Fitting a helical minibinder to a bacterial cytochrome c

How does a small protein grip a surface that mixes oily side chains with charged ones? This site on cytochrome c from a Gammaproteobacteria bacterium offers tryptophan, valine and leucine alongside arginines and glutamines. Covering nonpolar groups is generally favorable, but polar groups need new partners when they lose their water.

The target sequence: MIGRLLLCAIFVASAGCGQSELELGERIYLQGHGADARLDYRQGPPWLARAGQGCAVCHGREGQGRIVQAGTLTGAAPALTSDVLKARGYDKQSLRRAIADGLDPSGREFSYYMPRWILSDGEMRALQRYLETL

The starting minibinder: SDTELLEKAIEKKLKEVEKKLKKKGLSLKVLKKAEKVFKKAKKYGAPNEMFIPIVFILNDLEERIKEDIDLGGVEKTVEAVGEEIEEQAEANN

This is the structural model for those sequences.
Amino acid sequence: MIGRLLLCAIFVASAGCGQSELELGERIYLQGHGADARLDYRQGPPWLARAGQGCAVCHGREGQGRIVQAGTLTGAAPALTSDVLKARGYDKQSLRRAIADGLDPSGREFSYYMPRWILSDGEMRALQRYLETL
Amino acid sequence: SDTELLEKAIEKKLKEVEKKLKKKGLSLKVLKKAEKVFKKAKKYGAPNEMFIPIVFILNDLEERIKEDIDLGGVEKTVEAVGEEIEEQAEANN
């Protein structure tokens, strides 16, 4: 009886907890929702906040990226898969600067369309952990 | 022109997404809202930068159709982009 109750409690607790680091990272990525509230950003298009969107609306739900090109007009959201980020020179510190400050590893600024997200240290860690799974 | 190429790309994507929705027997409601937002942007002469979110909307919709994910989140995005276009049009009066 005790062993069956423990197994049931383990399954229920695992199914009901919901706030693991990877789950927080996924929620930030897919929905732009941090630990307690929607994420804020210092710059970026206002419709992101209105829509309740995160990274995925531009970078894809699997981090596959998106390029929009019409003549000289280019809207690009690069892939965020682990192999691409490493190939482009990102480490944990440069990735933090990219997400928070809008800088690539060489220090060049991203466009207006890449928001400069405001994340706590825990939220940043969670997001980066989730990105490692892509 | 860049504007004409962008508009053609959006029109092509609208047709592609419509086919995918019909193939899965899904509602066209959200796509028709996105089409209305696109037509509004054209009517107001919105700058090319306001068409880019419409492309992202259509790509997100396409991805959700493929993955069998709820489309309500795209509807909110369509509405938010549409409101931003209207606000810019009113500010230019």

Every structure and binding outcome here comes from computation, and none from measurement. Each round mutates the template, meaning the best design so far, and is judged against it.

Problem: Does F56I+A80E help, hurt or leave binding alone?

Solution: The prediction is neutral, so the template stays. At binder position 56, isoleucine trades phenylalanine's contacts with target C58, R66 and A77 for W47, V57 and V68. The new glutamate adds a salt bridge to target R50, but contacts elsewhere disappear. Gains and losses may cancel.

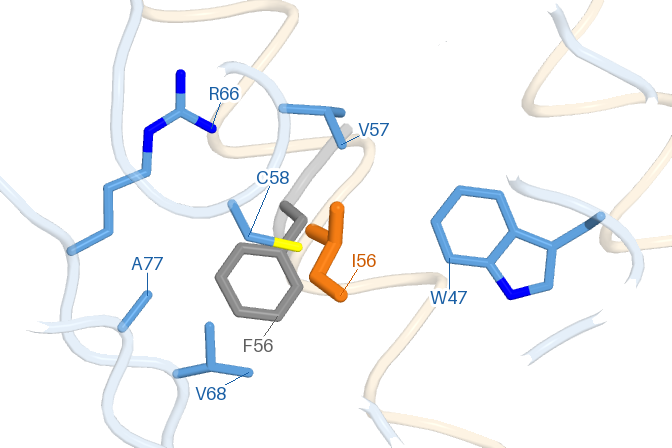
F56I near target W47, V57, C58, R66, V68 and A77, with the old side chain gray, the new one orange and target residues blue. Each close-up shows one of several predicted models, with close polar atoms joined by dashes; the discussion ignores those that don't recur across predictions.

Problem: Would T77I disrupt binding?

Solution: No, modelled binding looks undisturbed, and the template is unchanged. Isoleucine still rests on target W47 and A51. Lacking a hydroxyl, it gives up the hydrogen bond to target Q53 and instead packs against Q53 and V57, apparently an even exchange.

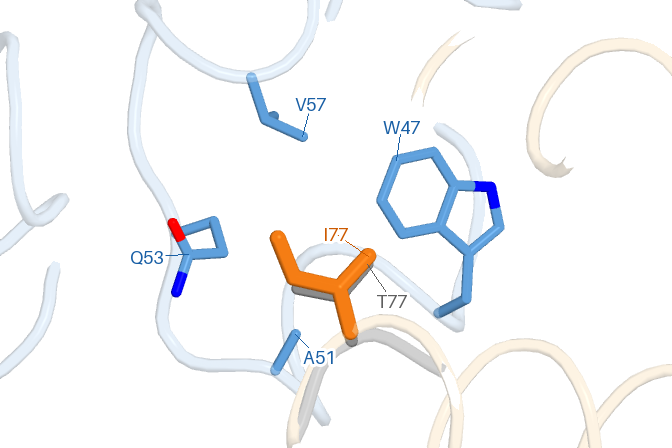
T77I with target W47, A51, Q53 and V57.

Problem: How would you describe the impact of E63K+E87I?

Solution: Strongly negative, by prediction. In the template, binder E63 lies against target R61 and hydrogen-bonds to Q64, while binder E87 pairs with target R50. The variant has no reliable pose. Placing lysine beside arginine plausibly causes repulsion, though this round cannot separate the mutations.

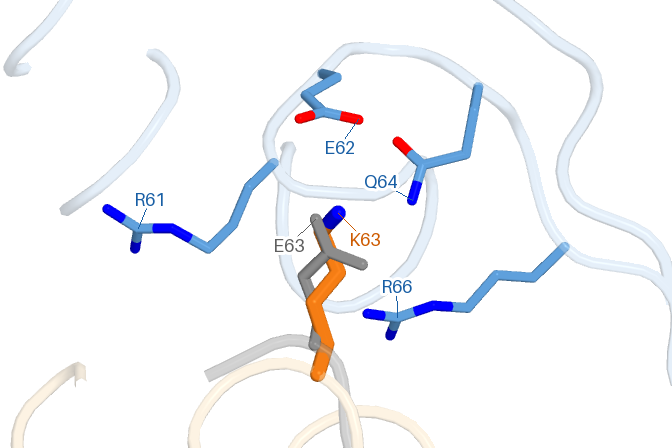
E63K with target R61, E62, Q64 and R66.

Problem: Does E63Y improve binding?

Solution: No, predicted binding is far worse, and the binder's placement becomes uncertain. This single mutation shows that position 63 matters. Glutamate's negative charge and ability to accept hydrogen bonds probably suit target R61 and Q64 in a way that neither tyrosine nor lysine can match.

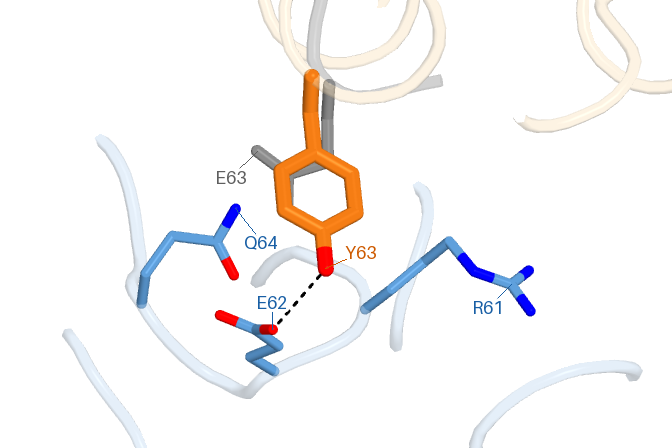
E63Y with target R61, E62 and Q64.

Problem: Does binding get better or worse with L5M+L6R?

Solution: Worse, the model predicts. Both leucines, on the binder's first helix, touch target A70, and the variant yields no dependable arrangement. Charged arginine may be a poor partner for that small nonpolar spot, but methionine could share the blame.

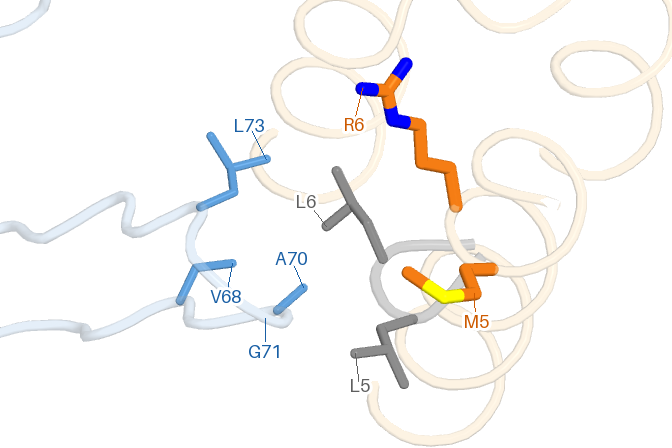
L5M+L6R laid onto the template's pose, with target V68, A70, G71 and L73.

Problem: How does D60G+V81A rate: helpful, harmful or neutral?

Solution: Harmful in the prediction, with no clear pose. Binder D60 only grazes target Q53, V57 and R61, whereas binder V81 sits against target W47. Glycine may loosen the third helix, and alanine offers the tryptophan less surface. Either could explain the decline.

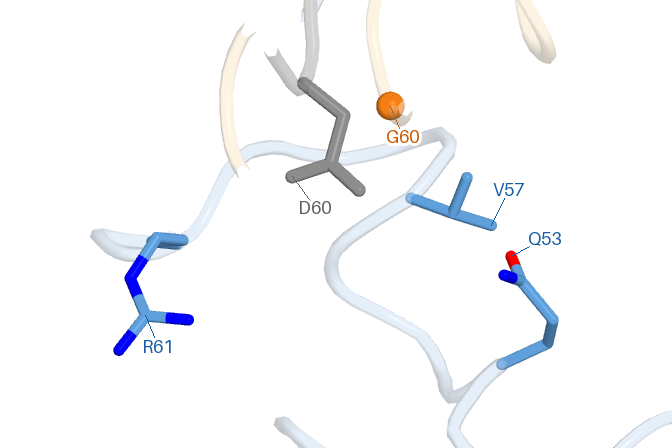
D60G with target Q53, V57 and R61.

Problem: Would E49I+E84I disrupt binding?

Solution: Yes, computed binding weakens, and the new contacts are uncertain. Binder E49 makes a backbone hydrogen bond to target Y113. Binder E84 touches target P46 and hydrogen-bonds to the backbone of W47. An isoleucine side chain cannot supply that last bond, which may be part of the cost.

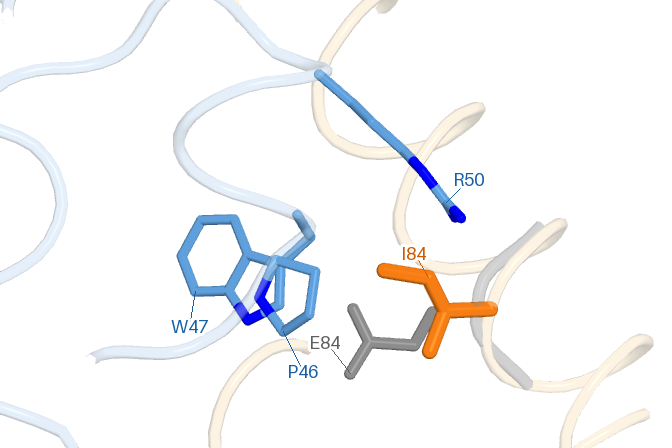
E84I laid onto the template's pose, with target P46, W47 and R50.

Problem: What impact does D60F+R64Y have?

Solution: A positive one, as predicted, and this becomes the template. Where aspartate hardly reached the target, phenylalanine settles against Q53, A56 and V57. Binder R64 held a positive charge near target R61, and tyrosine now packs against that arginine. Binder D2 also picks up target L73. Fuller packing and less repulsion may both contribute.

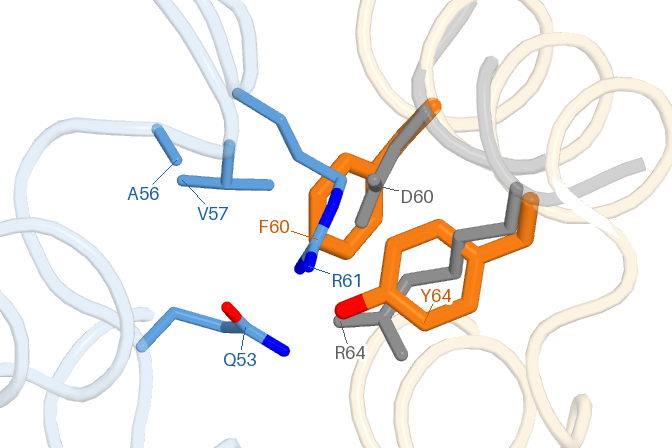
D60F+R64Y with target Q53, A56, V57 and R61.

Problem: Does N48Y improve binding?

Solution: No, it makes modelled binding much worse. Binder N48, on the third helix, rests against target L73. A large ring may not fit where the compact amide does, although there is no trustworthy pose to confirm crowding.

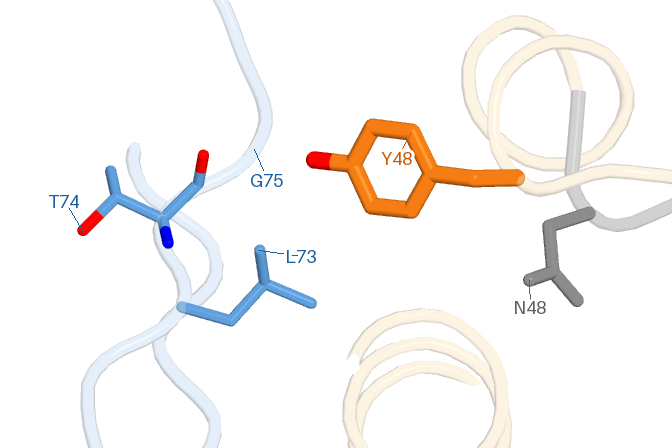
N48Y with target L73, T74 and G75.

Problem: Is binding better or worse with V81A alone?

Solution: Far worse, by prediction, with no settled placement. The mutation trims two methyl groups from a fourth-helix side chain that meets target W47, so that nonpolar contact seems important. It might also explain the earlier D60G+V81A result, though the template has since changed.

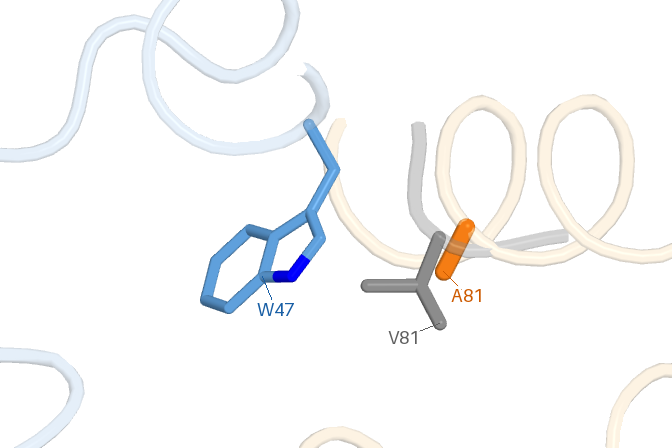
V81A laid onto the template's pose, with target W47.

Problem: Does F60L+E67G help, hurt or do neither?

Solution: Neither, in the model, and the template stands. Leucine keeps target V57 but lets go of Q53 and A56, suggesting that position 60 can manage without a ring. Removing binder E67 sacrifices a salt bridge to target R61 while easing a like-charge approach to target E62, effects that may offset each other.

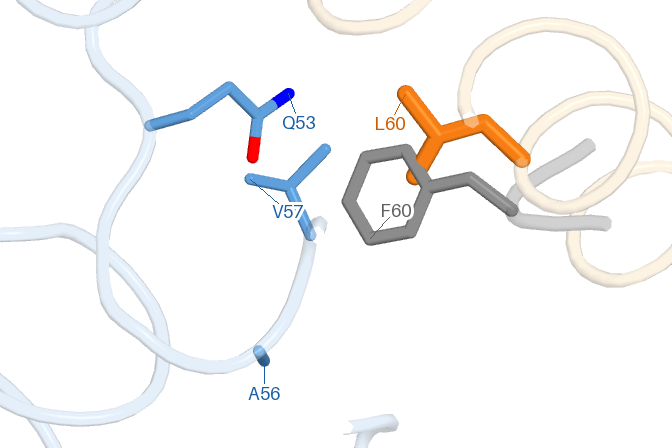
F60L with target Q53, A56 and V57.

Problem: Would E49W+V81F disrupt binding?

Solution: Yes, severely, according to the prediction. Binder E49 now just brushes target Y113, and binder V81 contacts target W47. With bulky aromatics at both positions, no convincing complex emerges. Given the alanine result, position 81 may need something close to valine's size, but E49W could also be responsible.

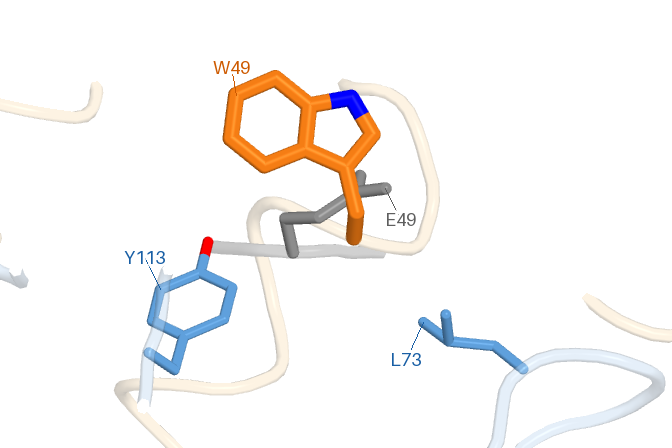
E49W with target L73 and Y113.

Problem: How would you describe the effect of D2L+P53N?

Solution: The computed effect is strongly negative, leaving the pose unresolved. Binder D2 lies along target G71, T72 and L73, hydrogen-bonding to the side chain and backbone of T72. Leucine cannot reproduce those bonds. Asparagine, meanwhile, puts a polar group where binder P53 met target W47. Both changes are plausible costs.

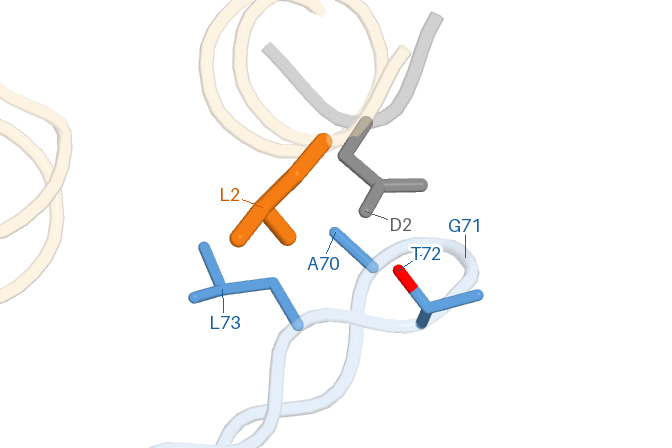
D2L laid onto the template's pose, with target A70, G71, T72 and L73.

Problem: Does A9V improve binding?

Solution: Yes, predicted binding improves greatly, and A9V joins the template. The first-helix alanine has no consistent target contact, and valine only skims target Q69, while binder F56 gains contact with target V68. These small changes do not explain so large a gain. Valine might steady the binder's own helices.

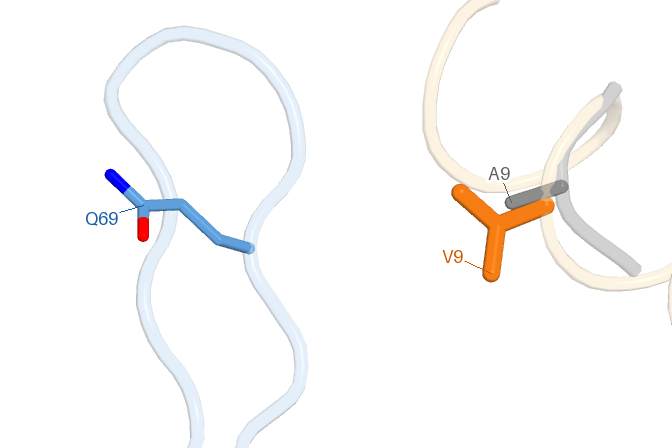
A9V with target Q69.

Problem: Does binding get better or worse with D2W+A80V?

Solution: Much worse, the model predicts, and it cannot place the variant reliably. Tryptophan removes the carboxylate that bonds to target T72. Valine adds a branch where binder A80 nestles against target W47, R50 and A51. Suspicion falls on losing D2 again, but neither mutation is isolated.

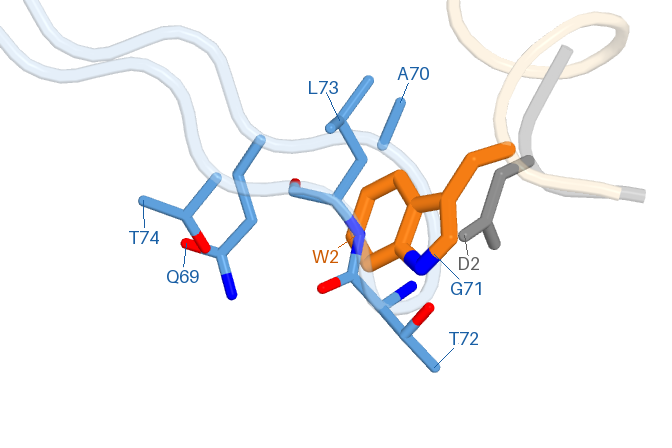
D2W laid onto the template's pose, with target Q69 through T74.

Problem: Is P53I+F60Q helpful, harmful or neutral?

Solution: Helpful, by prediction, and both mutations enter the template. Isoleucine keeps proline's contact with target W47 and also reaches Y113. Glutamine retains target V57 and hydrogen-bonds to target Q53, giving up phenylalanine's contacts with A56 and R61. Binder Y64 also leaves target R61. The gain could come from nonpolar packing against the aromatics, the amide pairing, or both.

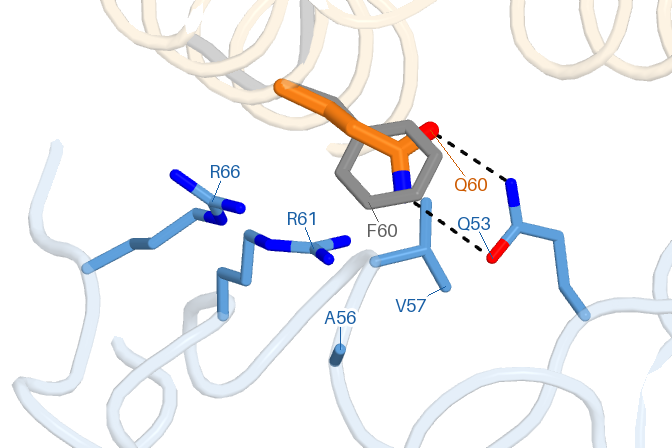
F60Q with target Q53, A56, V57, R61 and R66.

Problem: Would L6I+E49Q disrupt binding?

Solution: No, computed binding is about the same, and neither mutation is kept. Isoleucine holds on to target A70 and adds L73, while glutamine lies against target Y113 just as glutamate does. Both swaps roughly preserve size, and the charge at binder position 49 appears dispensable.

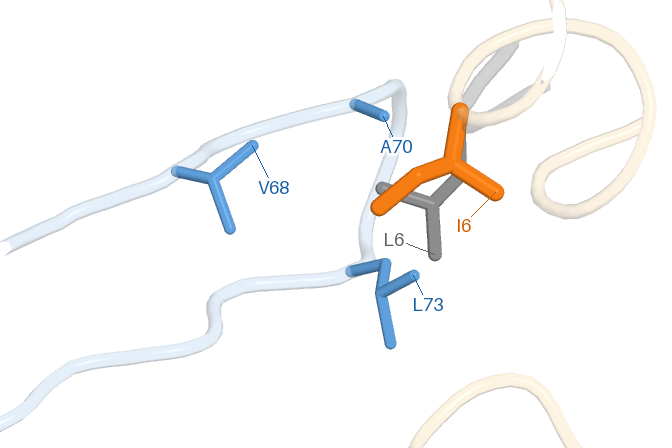
L6I with target V68, A70 and L73.

Problem: What is the impact of E87L?

Solution: Negligible in the prediction, so the template stays. Leucine loses the salt bridge to target R50 and scarcely reaches it. Binder E84 pairs with that arginine instead, dropping its hydrogen bond to target W47, and binder A80 adds a backbone hydrogen bond to target R50. These neighbors seem to compensate.

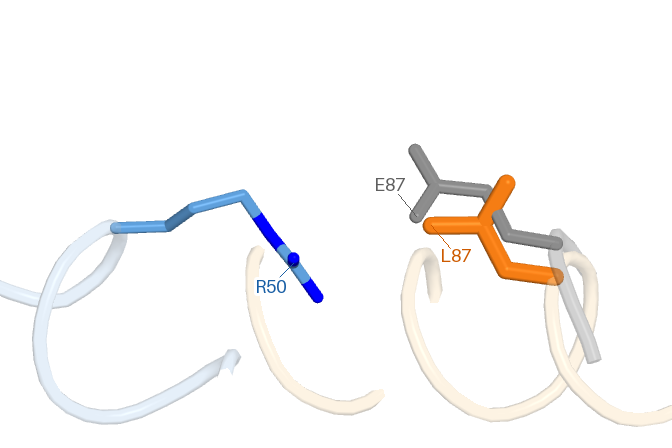
E87L with target R50.

The best design comes from the P53I+F60Q round. It carries A9V+P53I+D60Q+R64Y relative to the start and is predicted to bind far better, with a confidently modelled interface.

Its sequence: SDTELLEKVIEKKLKEVEKKLKKKGLSLKVLKKAEKVFKKAKKYGAPNEMFIIIVFILNQLEEYIKEDIDLGGVEKTVEAVGEEIEEQAEANN

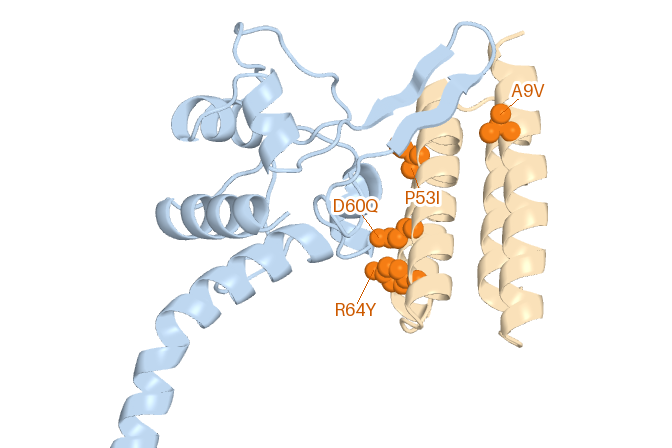
The final complex, with the target pale blue, the binder pale orange and side chains that differ from the start as orange spheres.

So what does this target want? The predictions favor well-fitted packing around target W47, supplied by binder I53, T77, A80 and V81. The evidence is clearest at position 81, where shrinking valine alone is very costly. A second patch, target V68, A70 and L73, takes nonpolar binder L5, L6, I52 and V55 along with the compact N48. Valine is strongly preferred to alanine at binder position 9, despite hardly meeting the target.

Around those patches, the predictions favor matched polar partners. Binder E63 hydrogen-bonds to target Q64 and the backbone of R61, and forms a salt bridge with R66. Binder D2 bonds to target T72 and binder E84 to the backbone of target W47, although these two are only tested in double mutations. Binder position 60 seems to suit an uncharged side chain long enough to reach target V57, with glutamine also bonding to target Q53. The salt bridge from binder E87 is optional.

For predicted binding, avoid tyrosine at binder positions 48 and 63 and alanine at 81. On less direct evidence, also avoid positive charge facing target R61, arginine against target A70, and oily replacements for the aspartate that holds target T72.